# Designing a three-helix minibinder against a bacterial PNPOx-like domain

The target is a pyridoxamine 5'-phosphate oxidase putative domain-containing protein from Bacteria.

Target sequence: MRDMTEKEIRDLIEDWTWGTIIAVDDGKPYAIEVSYGSDEKNIYCGSRPNGKMAKILRKNPEIIFKICDADKFYPNWRGVSVFAKAEILSKKENIMYGIRQIAKRVIYGAKRINRSEEEFLKIGERMAAKPEAGNALRIPIEKFTGRINK

Starting binder: SLKEEVEEVKKELNEFIDNPPSDEELKKAMAEAEELLEKARKSGDVSEDTISELEFLILFIRVFFEH

Folding the sequences together gives this model.
């Protein structure tokens, strides 16, 4: 068991498809599993503007984004933690960029989906067209740790 | 009919894109949609195109609406 290098951490973030948002809900832990996409600078995931997660993050944006690559049998696992302030995206162009990153990763990870990136973006554009849209989160990949066991 | 039920839930989920539901409405509709999808996959009464459209709506809502 050892610390992961920065390259190993970034490779796992790029290769994985879902993680856990860990947040603080009025001093108490909150956690939810989300599908995500990413580029070199940010993790992106969906948000429902009137949902519980969005309400929690508006009050306190501090999160850990956790990625765990483990089987139920202990000898092999990797865990990455990204420490960030989550950003709720409100401008259409930023939301659409986030949707694109998520769509790319979902298409990569799905065995049975026969859908193009553009099909996601068509629905995404309807979703992002509303006043006060907040349909995506941006999570900067700036402070992170990782551990690995072989 | 199963086809009619599938079309009704597809319409409901599609409307959620434009008008986000309450947590309870979403939970109920998604549970119904997943049950109907499973029935439709086992039945010969629903076209593959219709099944694919429902699958995509369910996936999109799961990925983007979080609950």
């Amino acid at each position: 068991m050892r610390d992961m290098t920065e390259k190993e951490i970034r490779d796992l973030i790029e290769d994985w498809t879902w993680g856990t948002i860990i947040a603080v809900d009025d001093g108490k832990p909150y956690a939810i599993e989300v599908s995500y996409g990413s580029d070199e600078k940010n993790i992106y995931c969906g948000s429902r503007p009137n949902g519980k997660m969005a309400k929690i993050l508006r009050k306190n944006p501090e999160i850990i984004f956790k990625i765990c690559d483990a089987d139920k049998f202990y000898p092999n696992w990797r865990g990455v933690s990204v420490f960030a302030k989550a950003e709720i995206l409100s401008k259409k162009e930023n939301i659409m960029y986030g949707i694109r990153q998520i769509a790319k990763r979902v298409i990569y990870g799905a065995k049975r989906i026969n859908r193009s990136e553009e099909e996601f973006l068509k629905i995404g554009e309807r979703m992002a067209a509303k006043p006060e849209a907040g349909n995506a989160l941006r999570i900067p990949i700036e402070k992170f740790t990782g551990r690995i066991n072989k | 009919s199963l086809k009619e039920e599938v079309e009704e839930v597809k319409k409901e989920l599609n409307e959620f894109i434009d008008n986000p539901p309450s947590d309870e409405e979403l939970k109920k509709a998604m549970a119904e949609a997943e049950e109907l999808l499973e029935k439709a996959r086992k039945s010969g009464d629903v076209s593959e195109d219709t099944i694919s459209e429902l699958e995509f709506l369910i996936l999109f809502i799961r990925v983007f609406f979080e609950h």

All structures here are computed, and the effect of each sequence change was inferred from how a structure prediction model scored the interface; nothing was measured.

1. The first variant makes three replacements in the starting design: N14E in helix 1, F64M near the end of helix 3, and H67N in the C-terminal loop. It ranks better and becomes the template. N14 held target R126 through both backbone and side chain; E14 keeps the backbone hydrogen bond. M64 still packs on target I99, I102, F120 and M127, adds G46, and keeps its backbone pairing with S47. H67 made little contact, whereas the N67 side chain hydrogen-bonds to the backbone of G46 and R48. Those new polar contacts probably help, but the three replacements cannot be separated.

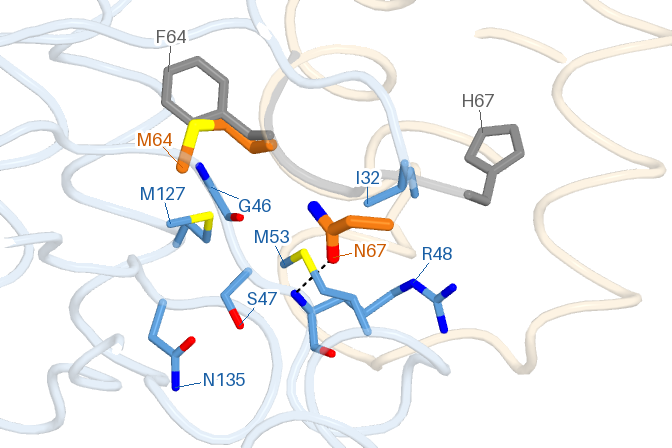
Close-up of F64M and H67N near target G46, S47, R48 and M127, with the old side chains gray, the new ones orange and the target's residues blue. Throughout, dashed lines are the polar contacts of just the one model drawn; the text counts only contacts that most of the models share.

2. The next variant combines I17V in helix 1, F65K at the end of helix 3, and N67H in the loop. It ranks worse, so the template stands. V17 touches the same target residues as I17: I123, R126 and M127. K65 gives up packing on R48 and M127 for a side-chain hydrogen bond to the backbone of A133. H67 packs on I32, V34 and M53 but loses the side-chain hydrogen bonds N67 made to G46 and R48, a plausible part of the cost.

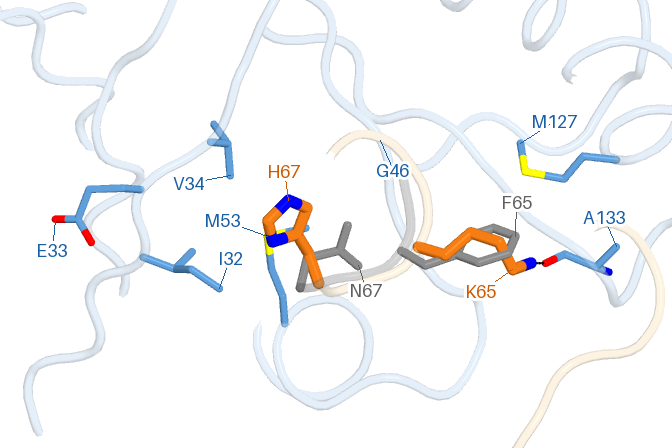
Close-up of N67H and F65K beside target I32, V34, M53, M127 and A133.

3. Here the replacements are E53Q and L59V, both in helix 3. The variant is expected to be a weaker binder, and the template is kept. Residue 53 only grazes target R115 in either form. L59 packs on V106 and I113 from the target's helices, while V59 reaches only I113. Valine is smaller than leucine, so it probably fills this greasy spot less well, although S52 also loses its backbone hydrogen bond to R115.

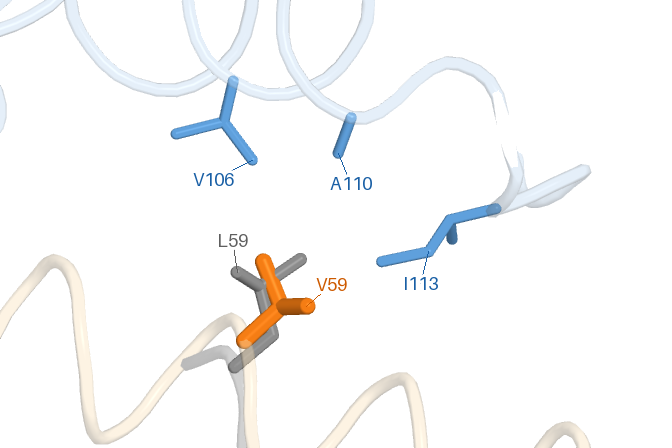
Close-up of L59V facing target V106, A110 and I113.

4. This variant changes the end of the binder at three points: F60R and M64Q in helix 3, and N67L in the loop. It ranks far worse and is dropped. In the template, F60 packs on target F120, I123, G124 and M127, and M64 covers much of the same oily surface. With the replacements, the model no longer places the binder with confidence, so there are no new contacts to interpret. Putting a charge and a polar amide where two hydrophobic side chains sat is the likely problem.

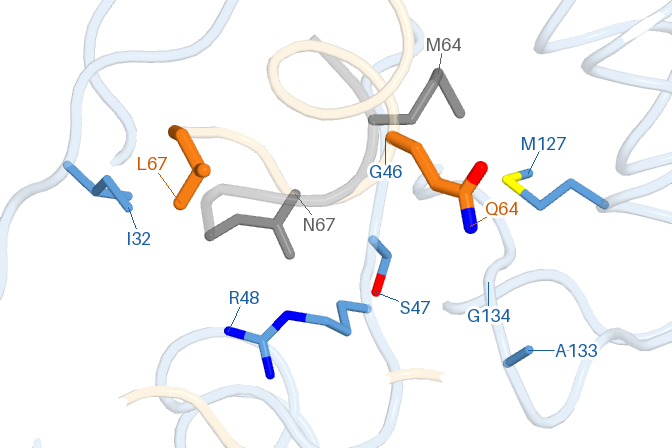
Close-up of M64Q and N67L, with the variant laid onto the earlier design's pose, near target I32, G46, S47, R48 and M127.

5. Now D18E in helix 1 is joined by S52A and E53S in helix 3. This variant ranks worse, leaving the template unchanged. E18 preserves the salt bridge with target R126 and also packs against it. S52 had bonded to R115 through both backbone and side chain; A52 hardly contacts it, and S53 adds nothing there. Alanine's side chain cannot hydrogen-bond, which may explain some of the loss, but N67 also lets go of R48 and S47.

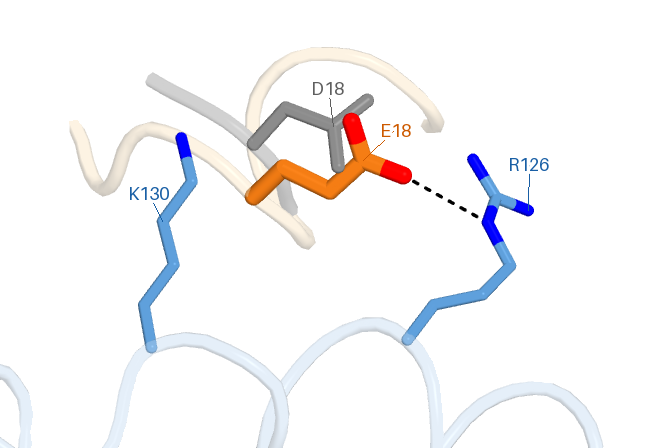
Close-up of D18E near target R126 and K130.

6. D18E and S52A appear again, this time with D23W at the start of helix 2. The prediction is a far weaker binder, and the template remains in place. E18 now forms salt bridges with both target R126 and K130, yet A52 again loses the bonds to R115. D23 had a salt bridge with R48 in a target loop, and W23 barely meets that residue. Tryptophan carries no charge to pair with arginine, a reasonable suspect, though not an isolated one.

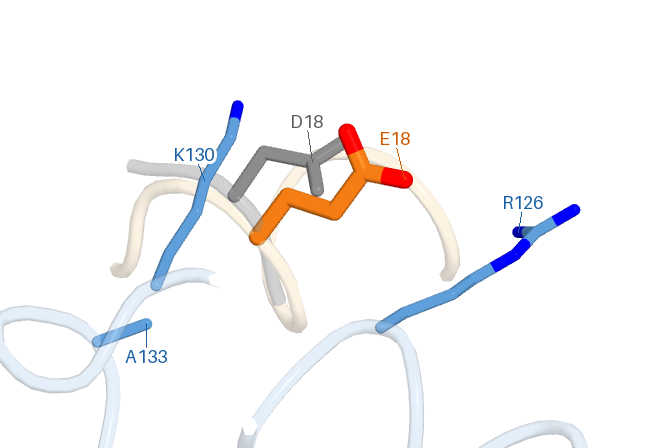
Close-up of D18E near target R126, K130 and A133.

7. Two replacements in helix 3 make up this variant: F56Q and V63H. It falls far below the template and is not carried forward. F56 sits against target R115, E119, F120 and I123, while V63 packs on S35, V106 and F120. The model finds no dependable placement for the altered binder, so its contacts cannot be read. Both replacements put more polar side chains against a largely hydrophobic surface, which probably weakens the fit.

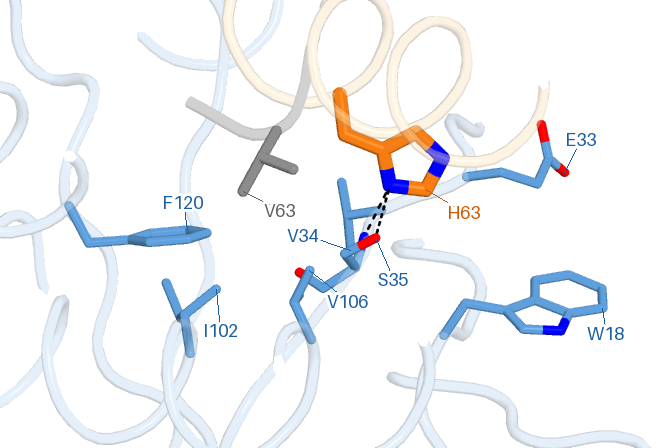
Close-up of V63H near target S35, I102, V106 and F120.

8. I17V returns, paired with F56L in helix 3. This variant ranks better and becomes the new template, carrying E14, V17, L56, M64 and N67. V17 again covers target I123, R126 and M127 as isoleucine did, and L56 keeps all four partners of F56. Elsewhere, D49 gains a salt bridge with R115, while P21 loses contacts with R48 and N50. Both replacements remain hydrophobic, which fits their surroundings, but the contacts do not show clearly why the result improves.

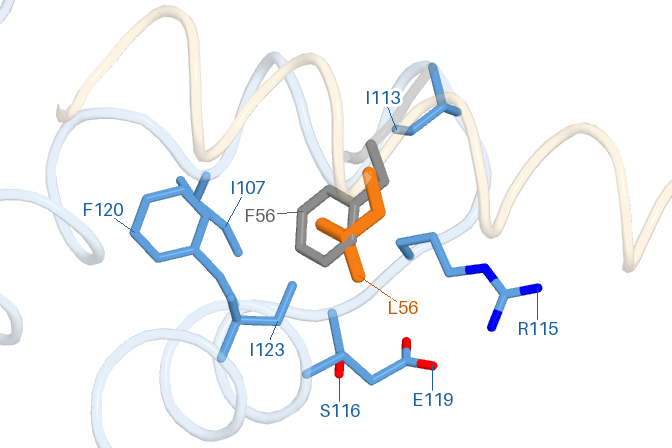
Close-up of F56L among target I113, R115, E119, F120 and I123.

9. Neighbouring positions in helix 1 change together: V17Q and D18Q. The variant ranks far worse, and the template is retained. Q17 hydrogen-bonds to target R126 but no longer packs on I123 or M127. Q18 keeps a backbone hydrogen bond to K130 but loses the salt bridge with R126. An uncharged glutamine cannot replace aspartate's charge pairing, so that loss probably matters, along with the lost hydrophobic cover.

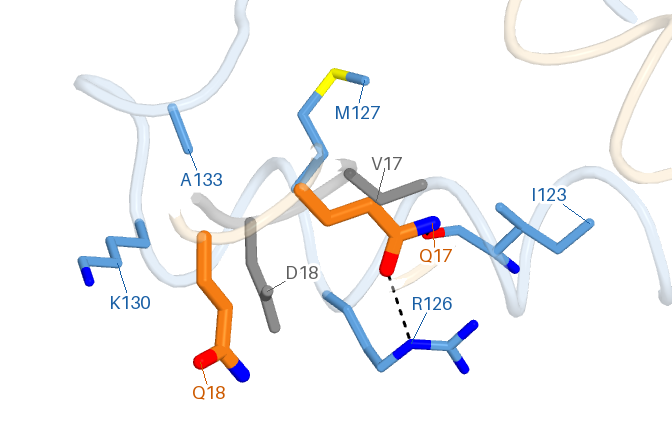
Close-up of V17Q and D18Q near target I123, R126, M127 and K130.

10. The helix 3 replacements S52Y and M64V come next. Together they are expected to make a much weaker binder, so the template does not change. S52 hydrogen-bonds to target R115; Y52 loses that bond and only brushes R112, S116 and E119. M64 packs on G46, I99, I102 and M127 and pairs its backbone with S47, but V64 packs only on F120 and M127. Valine's smaller side chain likely leaves part of the pocket uncovered.

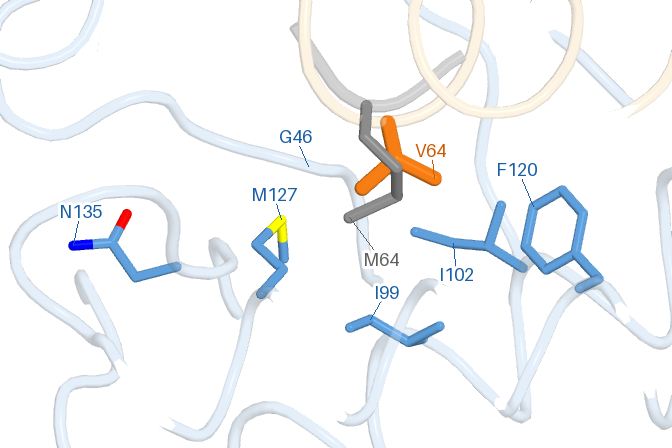
Close-up of M64V near target G46, I99, I102, F120 and M127.

11. This variant has D18T in helix 1, with D49E and L56E in helix 3. It ranks far worse and is set aside. T18 still packs on target R126 and K130 but has no salt bridge. E49 loses contact with R115, whereas E56 gains a salt bridge to that same arginine. In return, position 56 gives up F120 and I123 and packs on E119, whose like charge is probably unfavourable. The separate contributions remain unresolved.

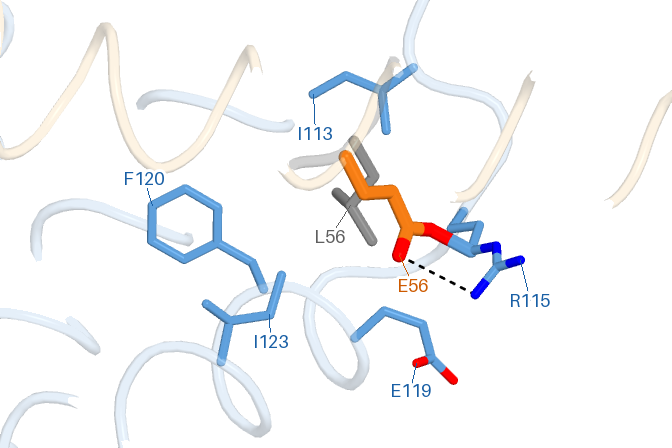
Close-up of L56E near target R115, E119, F120 and I123.

12. P20R, in the loop between helices 1 and 2, is combined with L26I in helix 2. The variant ranks worse, and the template holds. P20 has no steady target contact, while the R20 side chain hydrogen-bonds to N135 and to the backbone of M127. I26 packs on R48 just as L26 did. The gains at position 20 do not predict the result; backbone hydrogen bonds from E14 to R126 and M64 to S47 disappear, but the cause is unclear.

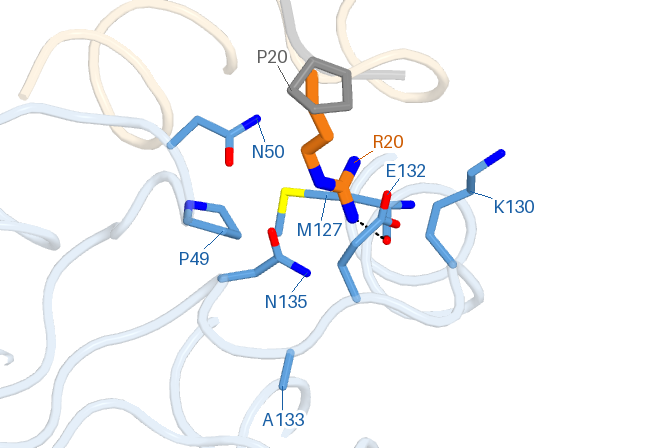
Close-up of P20R near target M127, K130, A133 and N135.

13. E53D and F65K, both in helix 3, are tried together. This variant ranks about level with the template, which is therefore kept. D53 forms a salt bridge with target R115, where E53 barely reached it. K65 loses packing on R48 but keeps M127 and hydrogen-bonds through its side chain to the backbone of A133. M64 also loses its backbone bond to S47. Gains and losses may offset one another.

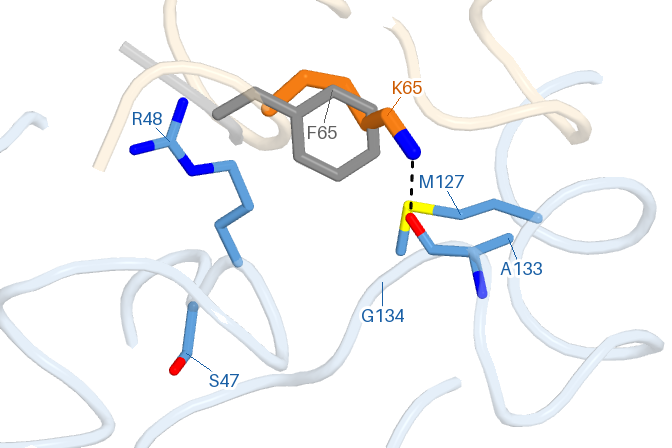
Close-up of F65K near target R48, M127 and A133.

14. The replacements here are L26Y in helix 2 and L59I in helix 3. The pair ranks worse and the template stays. Y26 still packs on target R48. L59 makes only slight contact with A110 and F120 in the current template, whereas I59 packs on I107 and I113. These local contacts do not account for the drop; the loss of E14's backbone hydrogen bond to R126 is one possible contributor.

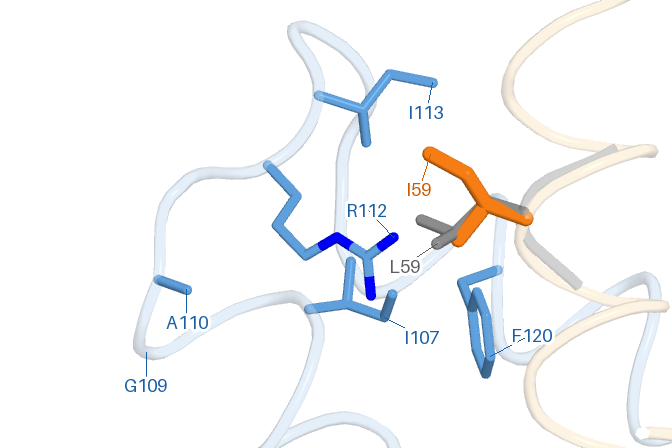
Close-up of L59I near target I107, A110, I113 and F120.

15. E15Y in helix 1 accompanies D49G and E53K in helix 3. The predicted outcome is far worse, with no change of template. Residue 15 only skims target R126 before and after. G49 removes the salt bridge with R115, and K53 makes no steady contact. S52 and L56 also stop packing on R115. Replacing negative charges with a neutral and a positive residue near an arginine is the likeliest weakness.

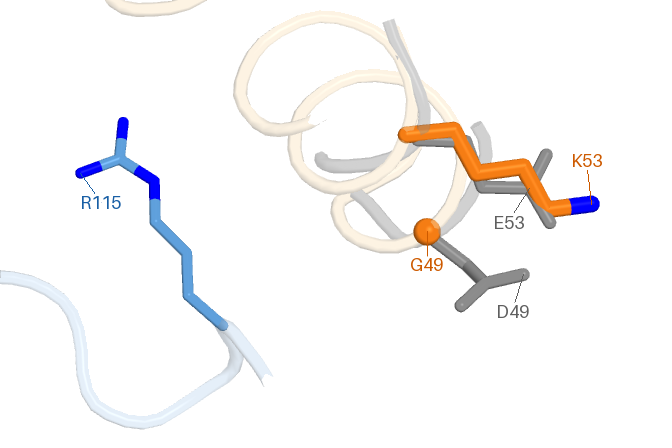
Close-up of D49G and E53K near target R115.

16. P20A in the first loop is paired with F60M in helix 3. This variant ranks far worse, and the template survives. A20 actually gains contacts with target R48, P49, N50 and E132. M60 still packs on F120, I123 and M127 but loses G124. Methionine lacks phenylalanine's aromatic ring, which may matter beside F120, but these contacts alone do not explain so large a fall.

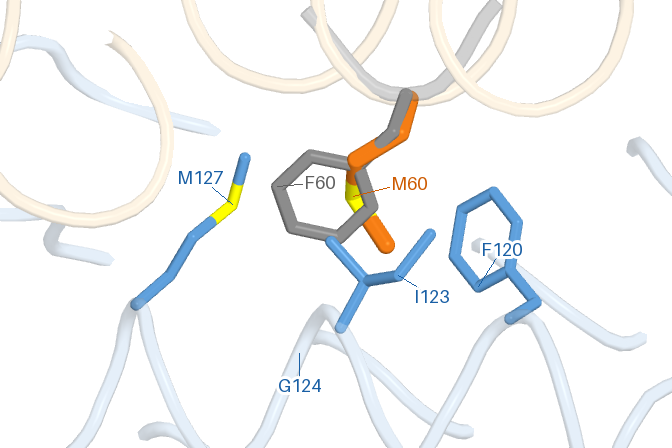
Close-up of F60M near target F120, I123, G124 and M127.

17. The last variant joins D23Y in helix 2 with V63I in helix 3. It ranks worse and is not adopted. Y23 scarcely touches target R48, where D23 made a salt bridge. I63 continues to pack on S35 and V106 but loses F120. The missing charge pair is a plausible reason, though the two replacements are not separated.

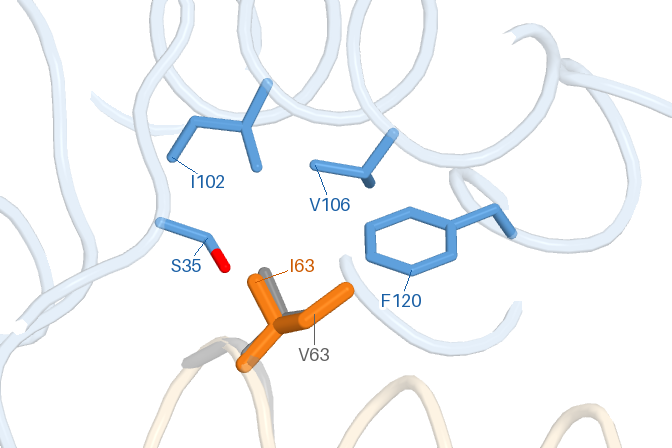
Close-up of V63I near target S35, V106 and F120.

The overall best is the template from the eighth variant: the starting design with N14E, I17V, F56L, F64M and H67N. It ranks far better than the start, and its predicted interface is confident.

Final binder: SLKEEVEEVKKELEEFVDNPPSDEELKKAMAEAEELLEKARKSGDVSEDTISELELLILFIRVMFEN

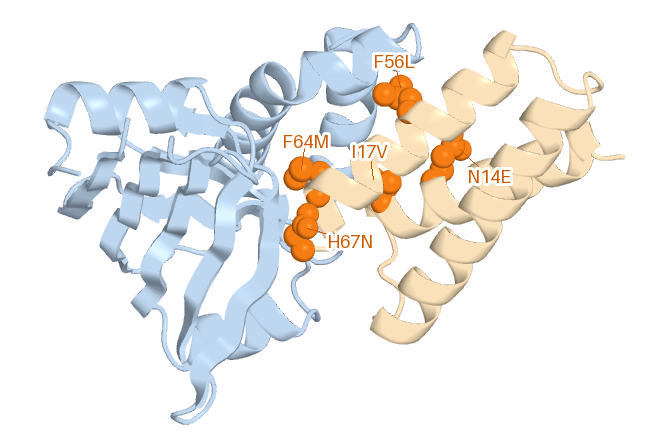
The whole final complex, with the target pale blue, the binder pale orange, and the side chains that differ from the start shown as orange spheres.

**What this target wants from a binder**

The predictions favor a hydrophobic stripe on helix 3, framed by acidic residues. L56, F60, V63 and M64 cover a surface formed mainly by target I99, I102, V106, F120, I123 and M127. Position 56 accepts phenylalanine or leucine, but variants with glutamine or glutamate there fall far behind. F60 and M64 look best left as they are, and V63 and L59 have no better substitute among those tried. In helix 1, position 17 suits isoleucine or valine; glutamine appears only in a much weaker variant.

Around this stripe, the target presents R48, R115, R126 and K130. Aspartate at 18, 23 and 49 answers that positive charge, and E14 also pairs with R126 in the final model. Variants lacking the charge at 18, 23 or 49 all rank lower, always with other changes present. Glutamate at 18 keeps its salt bridge, so its poor showing may come from its companions. S52 seems useful for hydrogen bonding to R115, and N67 is the preferred loop residue so far.

Position 65 is more forgiving: lysine there, alongside E53D, ranks about level with phenylalanine. The predictions advise against polar or charged side chains in the stripe, and against losing acids near the arginines. They also caution that added contacts, as at position 20, do not guarantee a better design.